# Reshaping a nanobody against an HTH cro/C1-type protein

The surface this nanobody covers is a largely helical patch, with hydrophobic side chains among charged residues and exposed backbone. It belongs to an HTH cro/C1-type domain-containing protein from Streptosporangiaceae.

Target sequence: MHTTTATTRPAIRLRRSQWDRRMNEKGLTTALARAEAIGVSRWTVGRIESGEMRPGEHFIAAVLLARPDMKFEELFEVVEESS

Starting nanobody: QVQLQESGGGLVQAGGSLRLSCAASGNISRRAAWGWYRQAPGKERELVAGIISRRKTIYADSVKGRFTISRDNAKNTVYLQMNSLKPEDTAVYYCAVFDLLRLRISAEDVYWGQGTQVTVSS

Here is the predicted structure of the unmutated complex.
Amino acid sequence: MHTTTATTRPAIRLRRSQWDRRMNEKGLTTALARAEAIGVSRWTVGRIESGEMRPGEHFIAAVLLARPDMKFEELFEVVEESS
Amino acid sequence: QVQLQESGGGLVQAGGSLRLSCAASGNISRRAAWGWYRQAPGKERELVAGIISRRKTIYADSVKGRFTISRDNAKNTVYLQMNSLKPEDTAVYYCAVFDLLRLRISAEDVYWGQGTQVTVSS
């Protein structure tokens, strides 16, 4: 007999619409341009933008270093997910 | 509360070297990211060098090969070694620290120093 116990844990998601708006305001309109500006691979940017990959600590740090005018909560959100 | 103090700025002739230091008072995560920025009069503040945990570093193209960022976690200090200085490096240099453990608390993501003047004479 299987019983399911649901728990939640925090996860970080990209706020895609706000991300696009803020990057486009800076003229960073492609995944390649964004990757070059923040110092990560184009593949990482593309996968995070598509939702295939979640933003990790390194990606978040690279973004905030490159854009100290932007805040974490502006570009990312903390959500609870069932495990 | 974290406070940052830059030091090591000054007047130097072109071709010379300076080493900037930025010491934090208060608790800083060993996983925090640090950056050096500069702002010349009439210009926007720009990232010069960044250091992310595990020795990942980022440099502006204009300083690659001349500047080196490093950190000493035991002293809560980050350094910028500046070699082959040029007059266009003249600016106020600021350090900042991004406390990555606070990513889930949105109020204060970044702490800034007061800045230190670097002047490179020709």
């Amino acid at each position: 007999m299987h019983t399911t116990t649901a728990t939640t844990r925090p996860a970080i998601r990209l706020r895609r619409s706000q991300w696009d708006r803020r990057m486009n305001e800076k003229g960073l309109t492609t995944a390649l341009a964004r990757a070059e500006a923040i110092g990560v691979s184009r593949w990482t940017v593309g996968r995070i933008e598509s939702g295939e990959m979640r933003p990790g600590e390194h990606f978040i740090a690279a973004v905030l270093l490159a854009r100290p005018d932007m805040k974490f909560e502006e570009l990312f959100e903390v959500v609870e997910e069932s495990s | 509360q974290v406070q940052l103090q830059e030091s090591g700025g000054g007047l130097v002739q072109a071709g010379g070297s300076l080493r900037l230091s930025c010491a934090a008072s208060g608790n800083i995560s060993r996983r925090a990211a640090w950056g050096w920025y500069r702002q010349a009069p009439g210009k926007e503040r720009e990232l010069v060098a960044g250091i992310i945990s595990r020795r990942k570093t980022i440099y502006a193209d204009s300083v690659k090969g001349r500047f080196t960022i490093s950190r000493d976690n035991a002293k809560n200090t980050v350094y910028l070694q500046m070699n082959s200085l040029k007059p266009e490096d003249t600016a106020v240099y600021y350090c900042a620290v991004f406390d990555l453990l606070r990513l889930r608390i949105s109020a204060e993501d970044v702490y800034w120093g007061q800045g230190t003047q670097v002047t490179v004479s020709s």

All structures are predictions, and effects on binding are computed from them rather than measured. Numbering is sequential along each chain, not by an antibody scheme. Each round mutates the incumbent, the best nanobody so far.

1. What does R31M do to CDR1, where Arg31 forms a salt bridge with target Glu57? Predicted affinity holds about level, and the incumbent stays. Met31 rests against Glu57, suggesting that the charge pairing is dispensable.

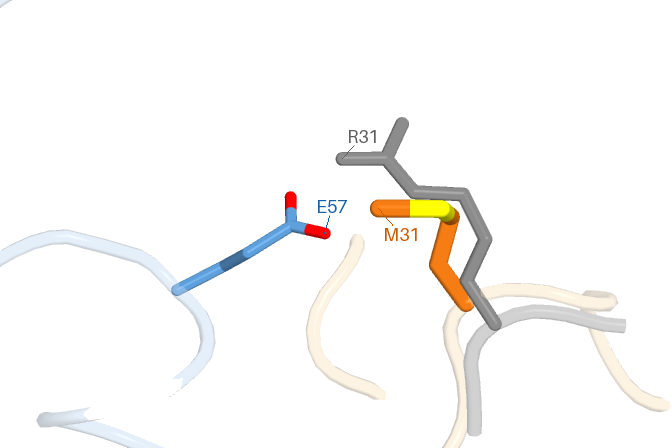
R31M beside target Glu57, with the old side chain gray, the new one orange and the target blue. Each close-up shows one of several predicted models, with close polar atoms joined by dashes; the description keeps to bonds found in a majority of the models.

2. How does I58K+I105F fare, when Ile58 in CDR2 grazes target Ile38 and Ile105 in CDR3 has no steady partner? The pair comes out ahead in the prediction and becomes the incumbent. Lys58 hydrogen-bonds to the backbone of Ile38, while Phe105 remains unengaged. Lysine's amine may supply the gain, though neither mutation is tested alone.

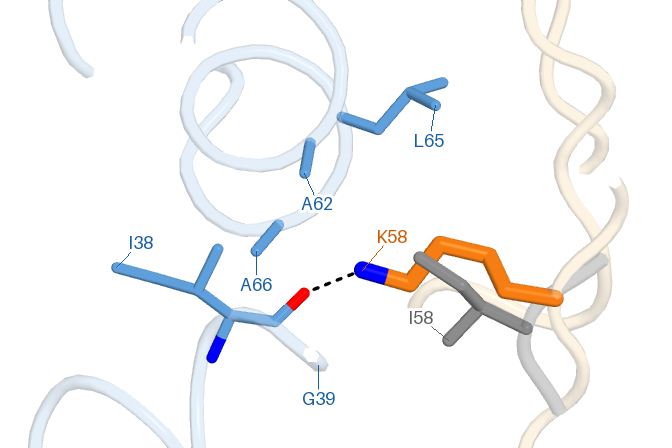
I58K among target Ile38, Gly39, Ala62, Leu65 and Ala66.

3. Trp34 in CDR1 and Gly50 in CDR2 only brush target Leu65, so what follows from W34E+G50L? Predicted affinity falls sharply, and no reliable binding pose emerges. Replacing a large aromatic with a charge may disturb the nanobody's fold, or leucine may not fit in glycine's space.

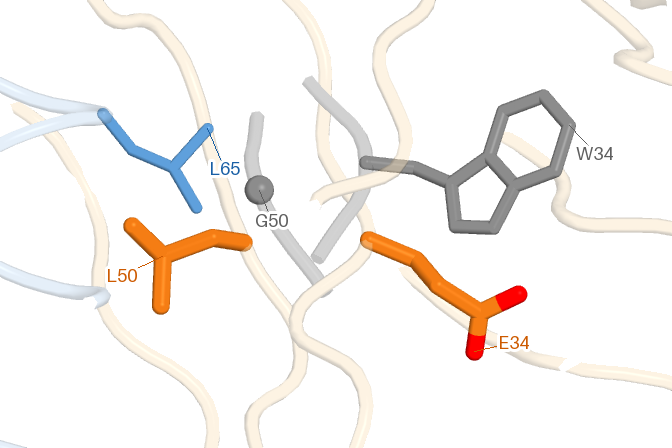
W34E+G50L near target Leu65.

4. What about I52R+L100V, where Ile52 in CDR2 lies against target His58, Ala61 and Leu65, and Leu100 in CDR3 against Glu57 and Ala61? This variant badly underperforms in silico and cannot be placed with confidence. Burying arginine's charge is probably costly, and valine's shorter reach may add to the loss.

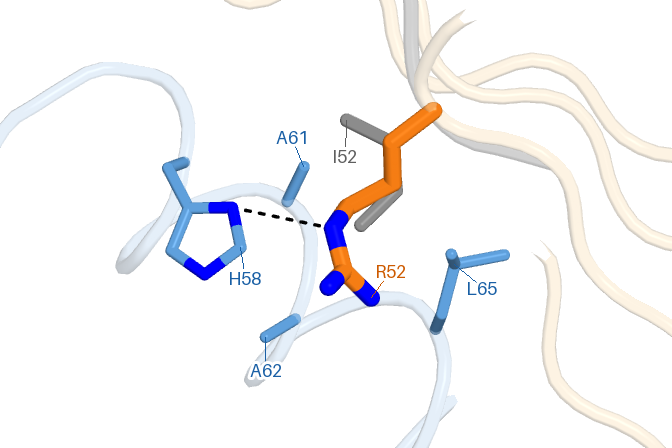
I52R with target His58, Ala61, Ala62 and Leu65.

5. Where does A33Y+K58I lead, given that Ala33 in CDR1 touches target Leu65 and Lys58 bonds to the backbone of target Ile38? It is computed to be strongly unfavorable, leaving the pose uncertain. The starting design accommodates Ile58, so crowding by tyrosine's ring is the likelier main cause.

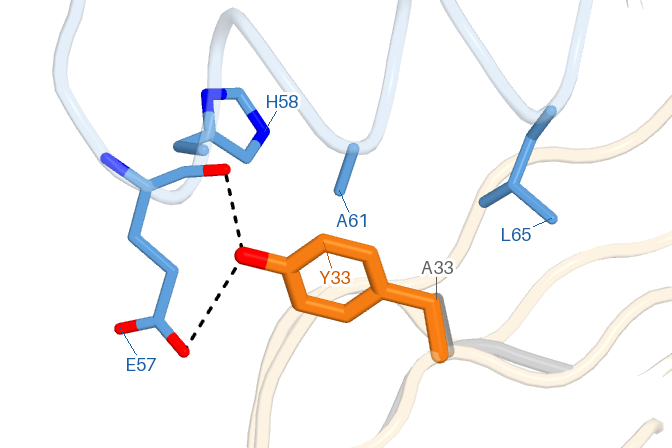
A33Y with target Glu57, His58, Ala61 and Leu65.

6. Does S53A+F105Y matter, when neither Ser53 in CDR2 nor Phe105 in CDR3 steadily contacts the target? The pair is predicted to be harmless but is not kept. Both replacements also stay unengaged, which probably explains why removing or adding a hydroxyl changes little.

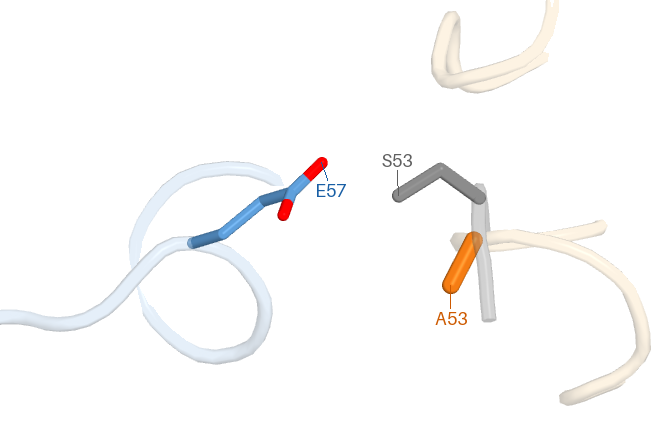
S53A shown with target Glu57.

7. What happens when K58Y replaces the lysine bonded to the backbone of target Ile38? Predicted affinity falls. Tyr58 leans on target Gly39 without that hydrogen bond. The design loses ground even though binder Asp109 no longer sits near the like charge of target Glu73, which supports a useful role for lysine's bond.

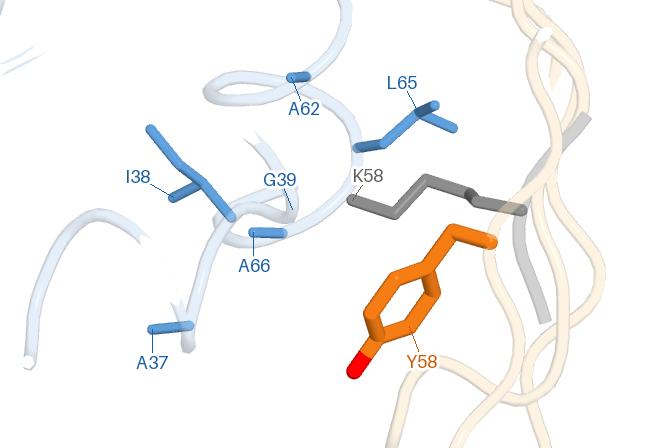
K58Y near target Ala37, Ile38 and Gly39.

8. How does R31E+L103F play out, with Arg31 paired to target Glu57 and Leu103 in CDR3 resting on target Phe72? It comes out behind in the prediction. Glu31 has no lasting contact, while Phe103 meets target Leu64 and Phe72. Since neutral methionine is tolerated at 31, repulsion from Glu57 is a plausible cause.

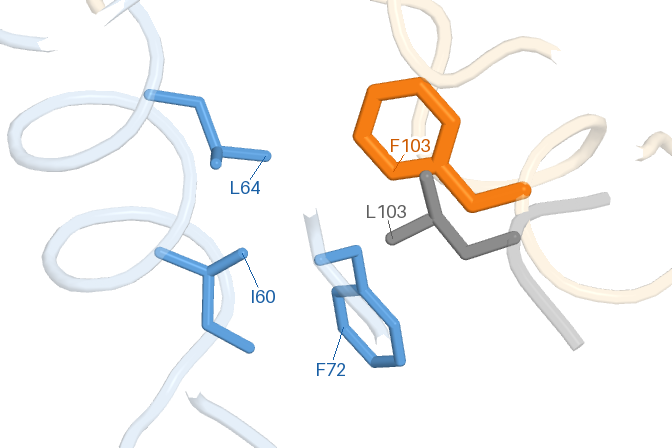
L103F with target Ile60, Leu64 and Phe72.

9. What comes of G50D+R104T, where Gly50 skims target Leu65 and Arg104 in CDR3 touches target Val78? The pair is predicted to be very harmful, with no dependable pose. Both substitutions of Gly50 so far accompany large losses, hinting at little room there, although each has a partner mutation.

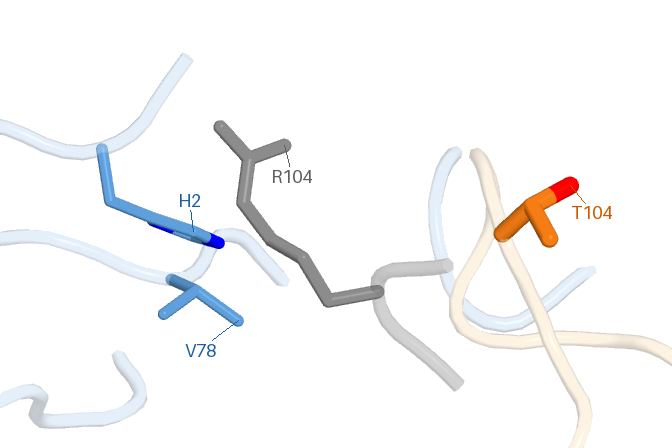
R104T near target His2 and Val78, with the variant laid onto the earlier design's pose.

10. And R54S+L100E, when Arg54 in CDR2 has no steady contact and Leu100 lies against target Glu57 and Ala61? Predicted affinity falls steeply, and the complex has no trustworthy arrangement. The likely problem is an acid placed beside Glu57, where a hydrophobic side chain used to fit.

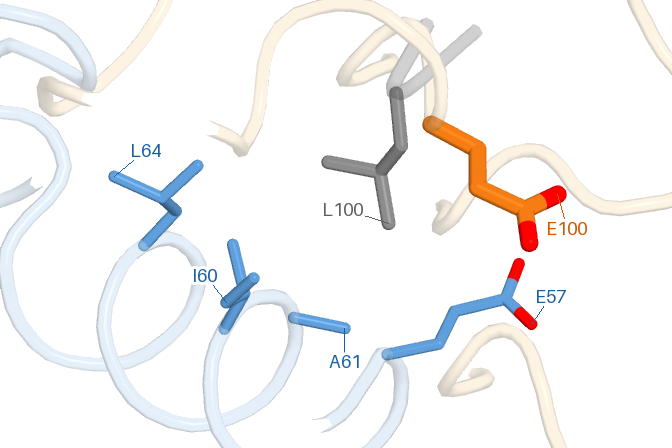
L100E overlaid on the earlier design's pose, with target Glu57, Ile60, Ala61 and Leu64.

11. With Leu103 on target Phe72 and Ala107 just reaching target Lys71, what does L103F+A107Q do in CDR3? It ties in the prediction, so the incumbent remains. Phe103 now meets target Ile12, and Gln107 finds no regular partner. This apparent tolerance of Phe103 points further toward Glu31 as the problem in round 8.

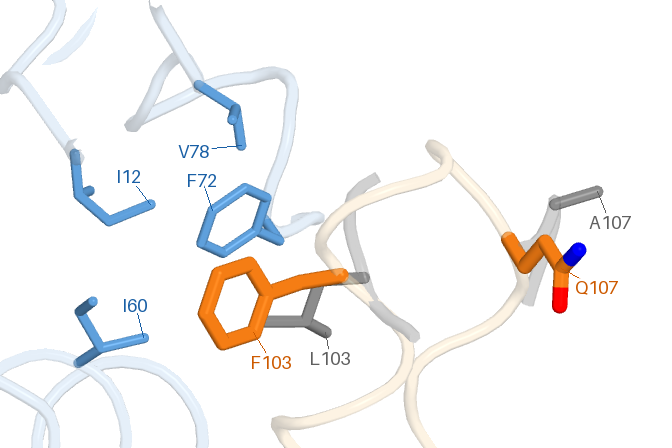
L103F+A107Q with target Ile12, Ile60, Phe72 and Val78.

12. What if A33G removes the methyl group that Ala33 sets against target Leu65? The mutation is computed to be highly unfavorable, and no convincing pose remains. That small group may fill a snug space, and glycine may also loosen CDR1.

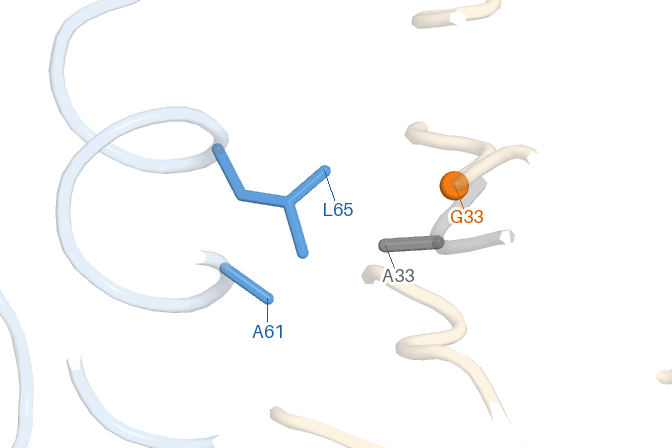
A33G beside target Ala61 and Leu65.

13. How does L100M+D109F fare? Leu100 touches target Glu57 and Ala61, while Asp109 in CDR3 contacts target Lys71 and Phe72, bonds to the latter's backbone and sits near acidic Glu73. The pair underperforms in silico. Met100 meets target Glu57 and Ile60, and Phe109 meets Leu64 and Phe72 without the hydrogen bond. Losing aspartate's polar fit may outweigh any relief from repulsion, though methionine could share the blame.

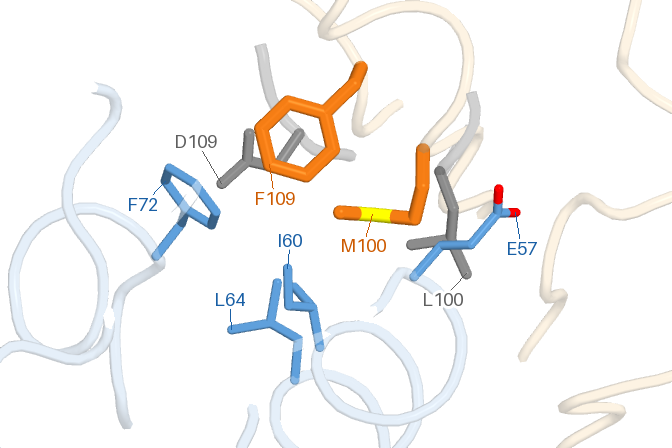
L100M+D109F with target Glu57, Ile60, Leu64 and Phe72, the old binder laid onto the new pose.

14. What follows from K56S+L100F, where Lys56 in CDR2 lies along target His58 and Leu100 against target Glu57 and Ala61? Predicted affinity rises, making this the incumbent. Ser56 hydrogen-bonds to His58, and Phe100 spreads over target Ile60, Ala61, Leu64 and Phe72. A hydroxyl suits histidine and a broad ring suits the hydrophobic patch, so either or both may contribute.

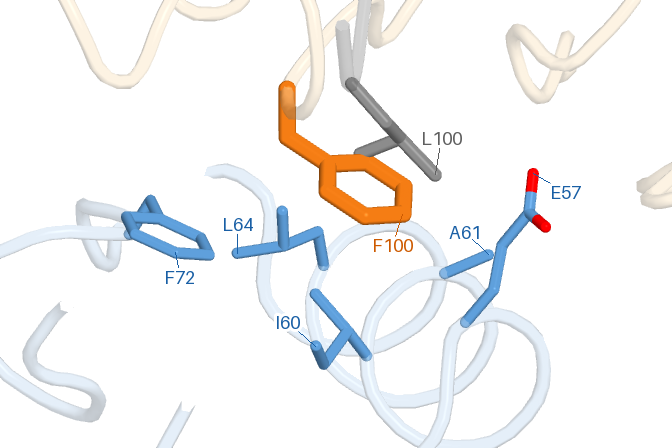
L100F among target Glu57, Ile60, Ala61, Leu64 and Phe72.

15. Ala33 touches target Leu65, and Ile52 covers target His58, Ala61, Ala62 and Leu65, so how does A33V+I52F compare? It comes out behind in the prediction. Val33 adds Ala61, but Phe52 lacks the Ala62 contact and binder Phe100 loses Ala61. The extra bulk may hold the nanobody off the helix.

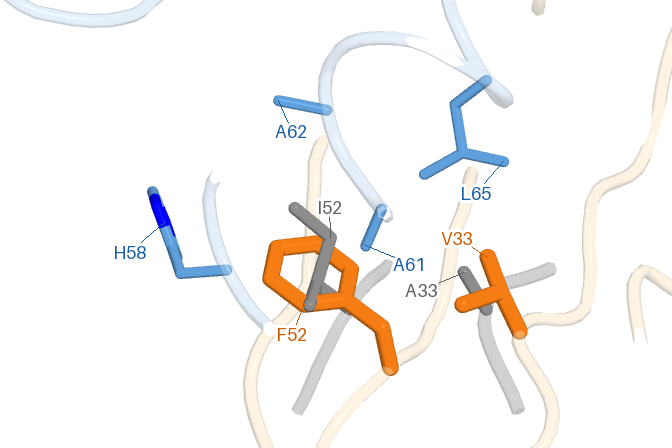
A33V+I52F with target His58, Ala61, Ala62 and Leu65.

16. What does A33V do alone, at the alanine facing target Leu65? It is predicted to be harmful, although Val33 reaches target Ala61 as well as Leu65. Taken with the glycine and tyrosine variants, this suggests a space sized for alanine.

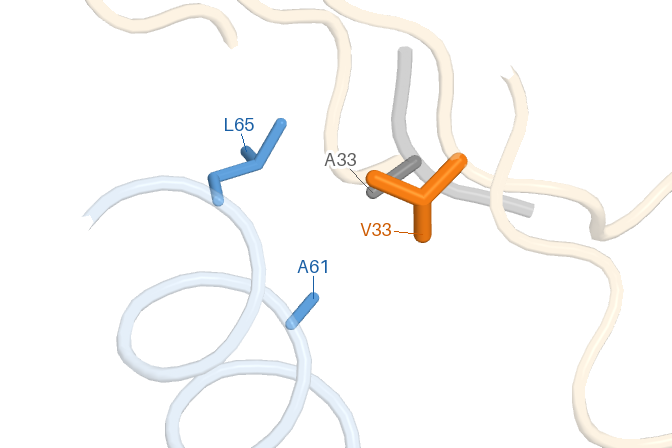
A33V beside target Ala61 and Leu65.

17. How about D109Y, at the aspartate that touches target Phe72 and bonds to its backbone? Predicted affinity falls. Tyr109 keeps both interactions and adds target Leu64, while binder Tyr37 gains packing against target Leu65. The contacts do not explain the loss.

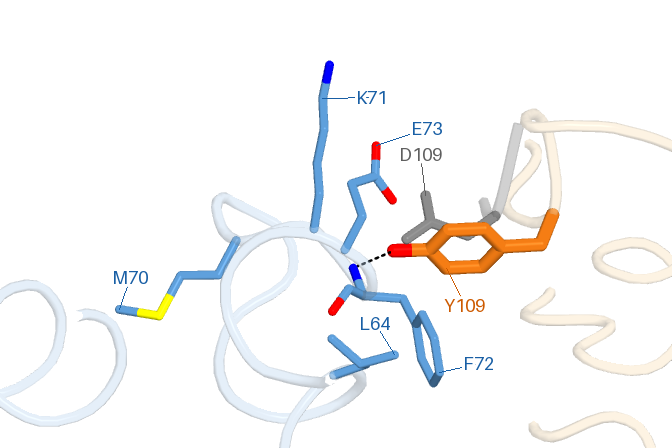
D109Y with target Leu64, Met70, Lys71, Phe72 and Glu73.

18. Where does F98L+A107S lead, when Phe98 in CDR3 covers target Leu64, Leu65 and Pro68 and Ala107 has no steady partner? The pair is computed to be roughly neutral and is not adopted. Leu98 meets target Ala61 and Leu64, and Ser107 grazes Lys71. Binder Ile52 loses Leu65, and binder Phe100 loses Leu64 and Phe72, so the hydrophobic packing seems able to rearrange at little cost.

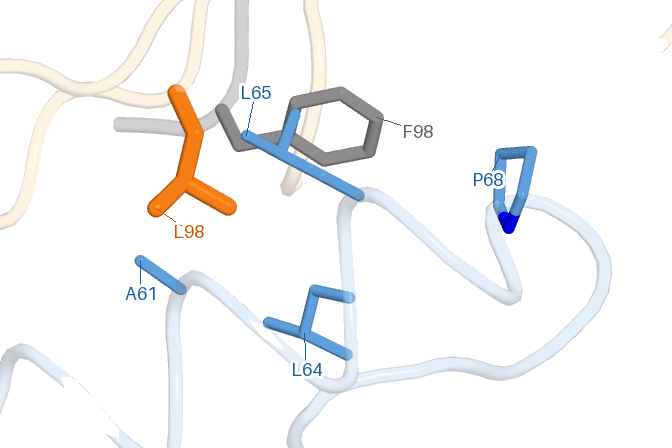
F98L with target Ala61, Leu64, Leu65 and Pro68.

19. Does V110L change anything, given that Val110 in CDR3 makes no lasting target contact? It outperforms the incumbent in silico and replaces it. Leu110 reaches target Pro68, probably thanks to its longer side chain. Binder Lys58 gains a backbone hydrogen bond to target Ala37 and packing against Ile38. Binder Phe98 trades target Leu65 and Pro68 for Ile60, and binder Ile52 leaves Leu65, so a wider resettling may contribute.

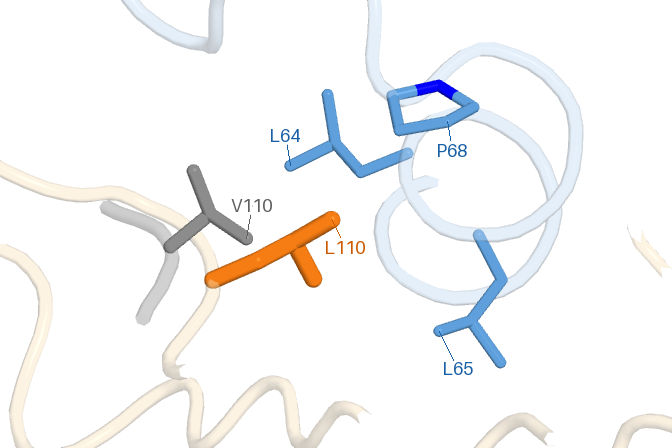
V110L with target Leu64, Leu65 and Pro68.

The best design carries K56S+I58K+L100F+I105F+V110L. It comes out far ahead of the start in the prediction, with a confidently modelled interface.

Final nanobody: QVQLQESGGGLVQAGGSLRLSCAASGNISRRAAWGWYRQAPGKERELVAGIISRRSTKYADSVKGRFTISRDNAKNTVYLQMNSLKPEDTAVYYCAVFDFLRLRFSAEDLYWGQGTQVTVSS

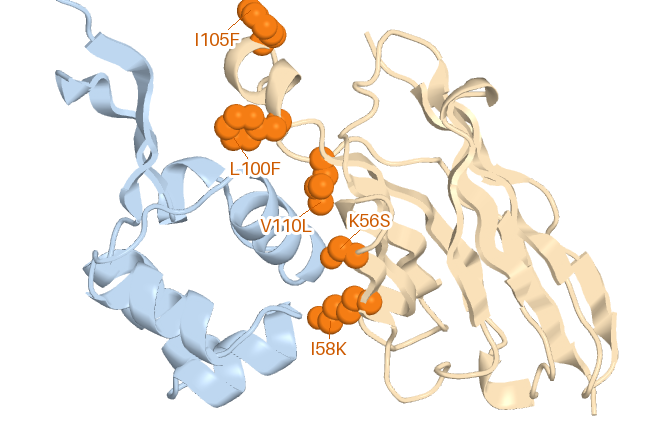
The whole final complex, with the target pale blue, the binder pale orange and side chains that differ from the start as orange spheres.

What does this target want from a binder? The predictions favor hydrophobic cover for the helix around target Ala61 and Leu65, supplied by the binder's small Ala33, aliphatic Ile52 and phenylalanine or leucine at 98. Binder Phe100, introduced together with Ser56, ends up against target Ile12 and Glu57. Binder Leu103 covers target Phe72, while Leu110 joins framework Tyr37 and Trp112 around target Pro68.

Around this core, they favor hydrogen bonds from binder Ser56 to target His58, and from binder Lys58, Tyr37 and Asp109 to the target backbone at Ala37, Leu65 and Phe72, respectively. Binder position 31 accepts arginine or methionine.

They argue against resizing the binder's Ala33 or placing tyrosine at 58 or 109. Less certainly, because those mutations come in pairs, they discourage acids at 31 and 100, arginine at 52, and disturbing Trp34 or Gly50. Added contacts alone do not ensure higher predicted affinity.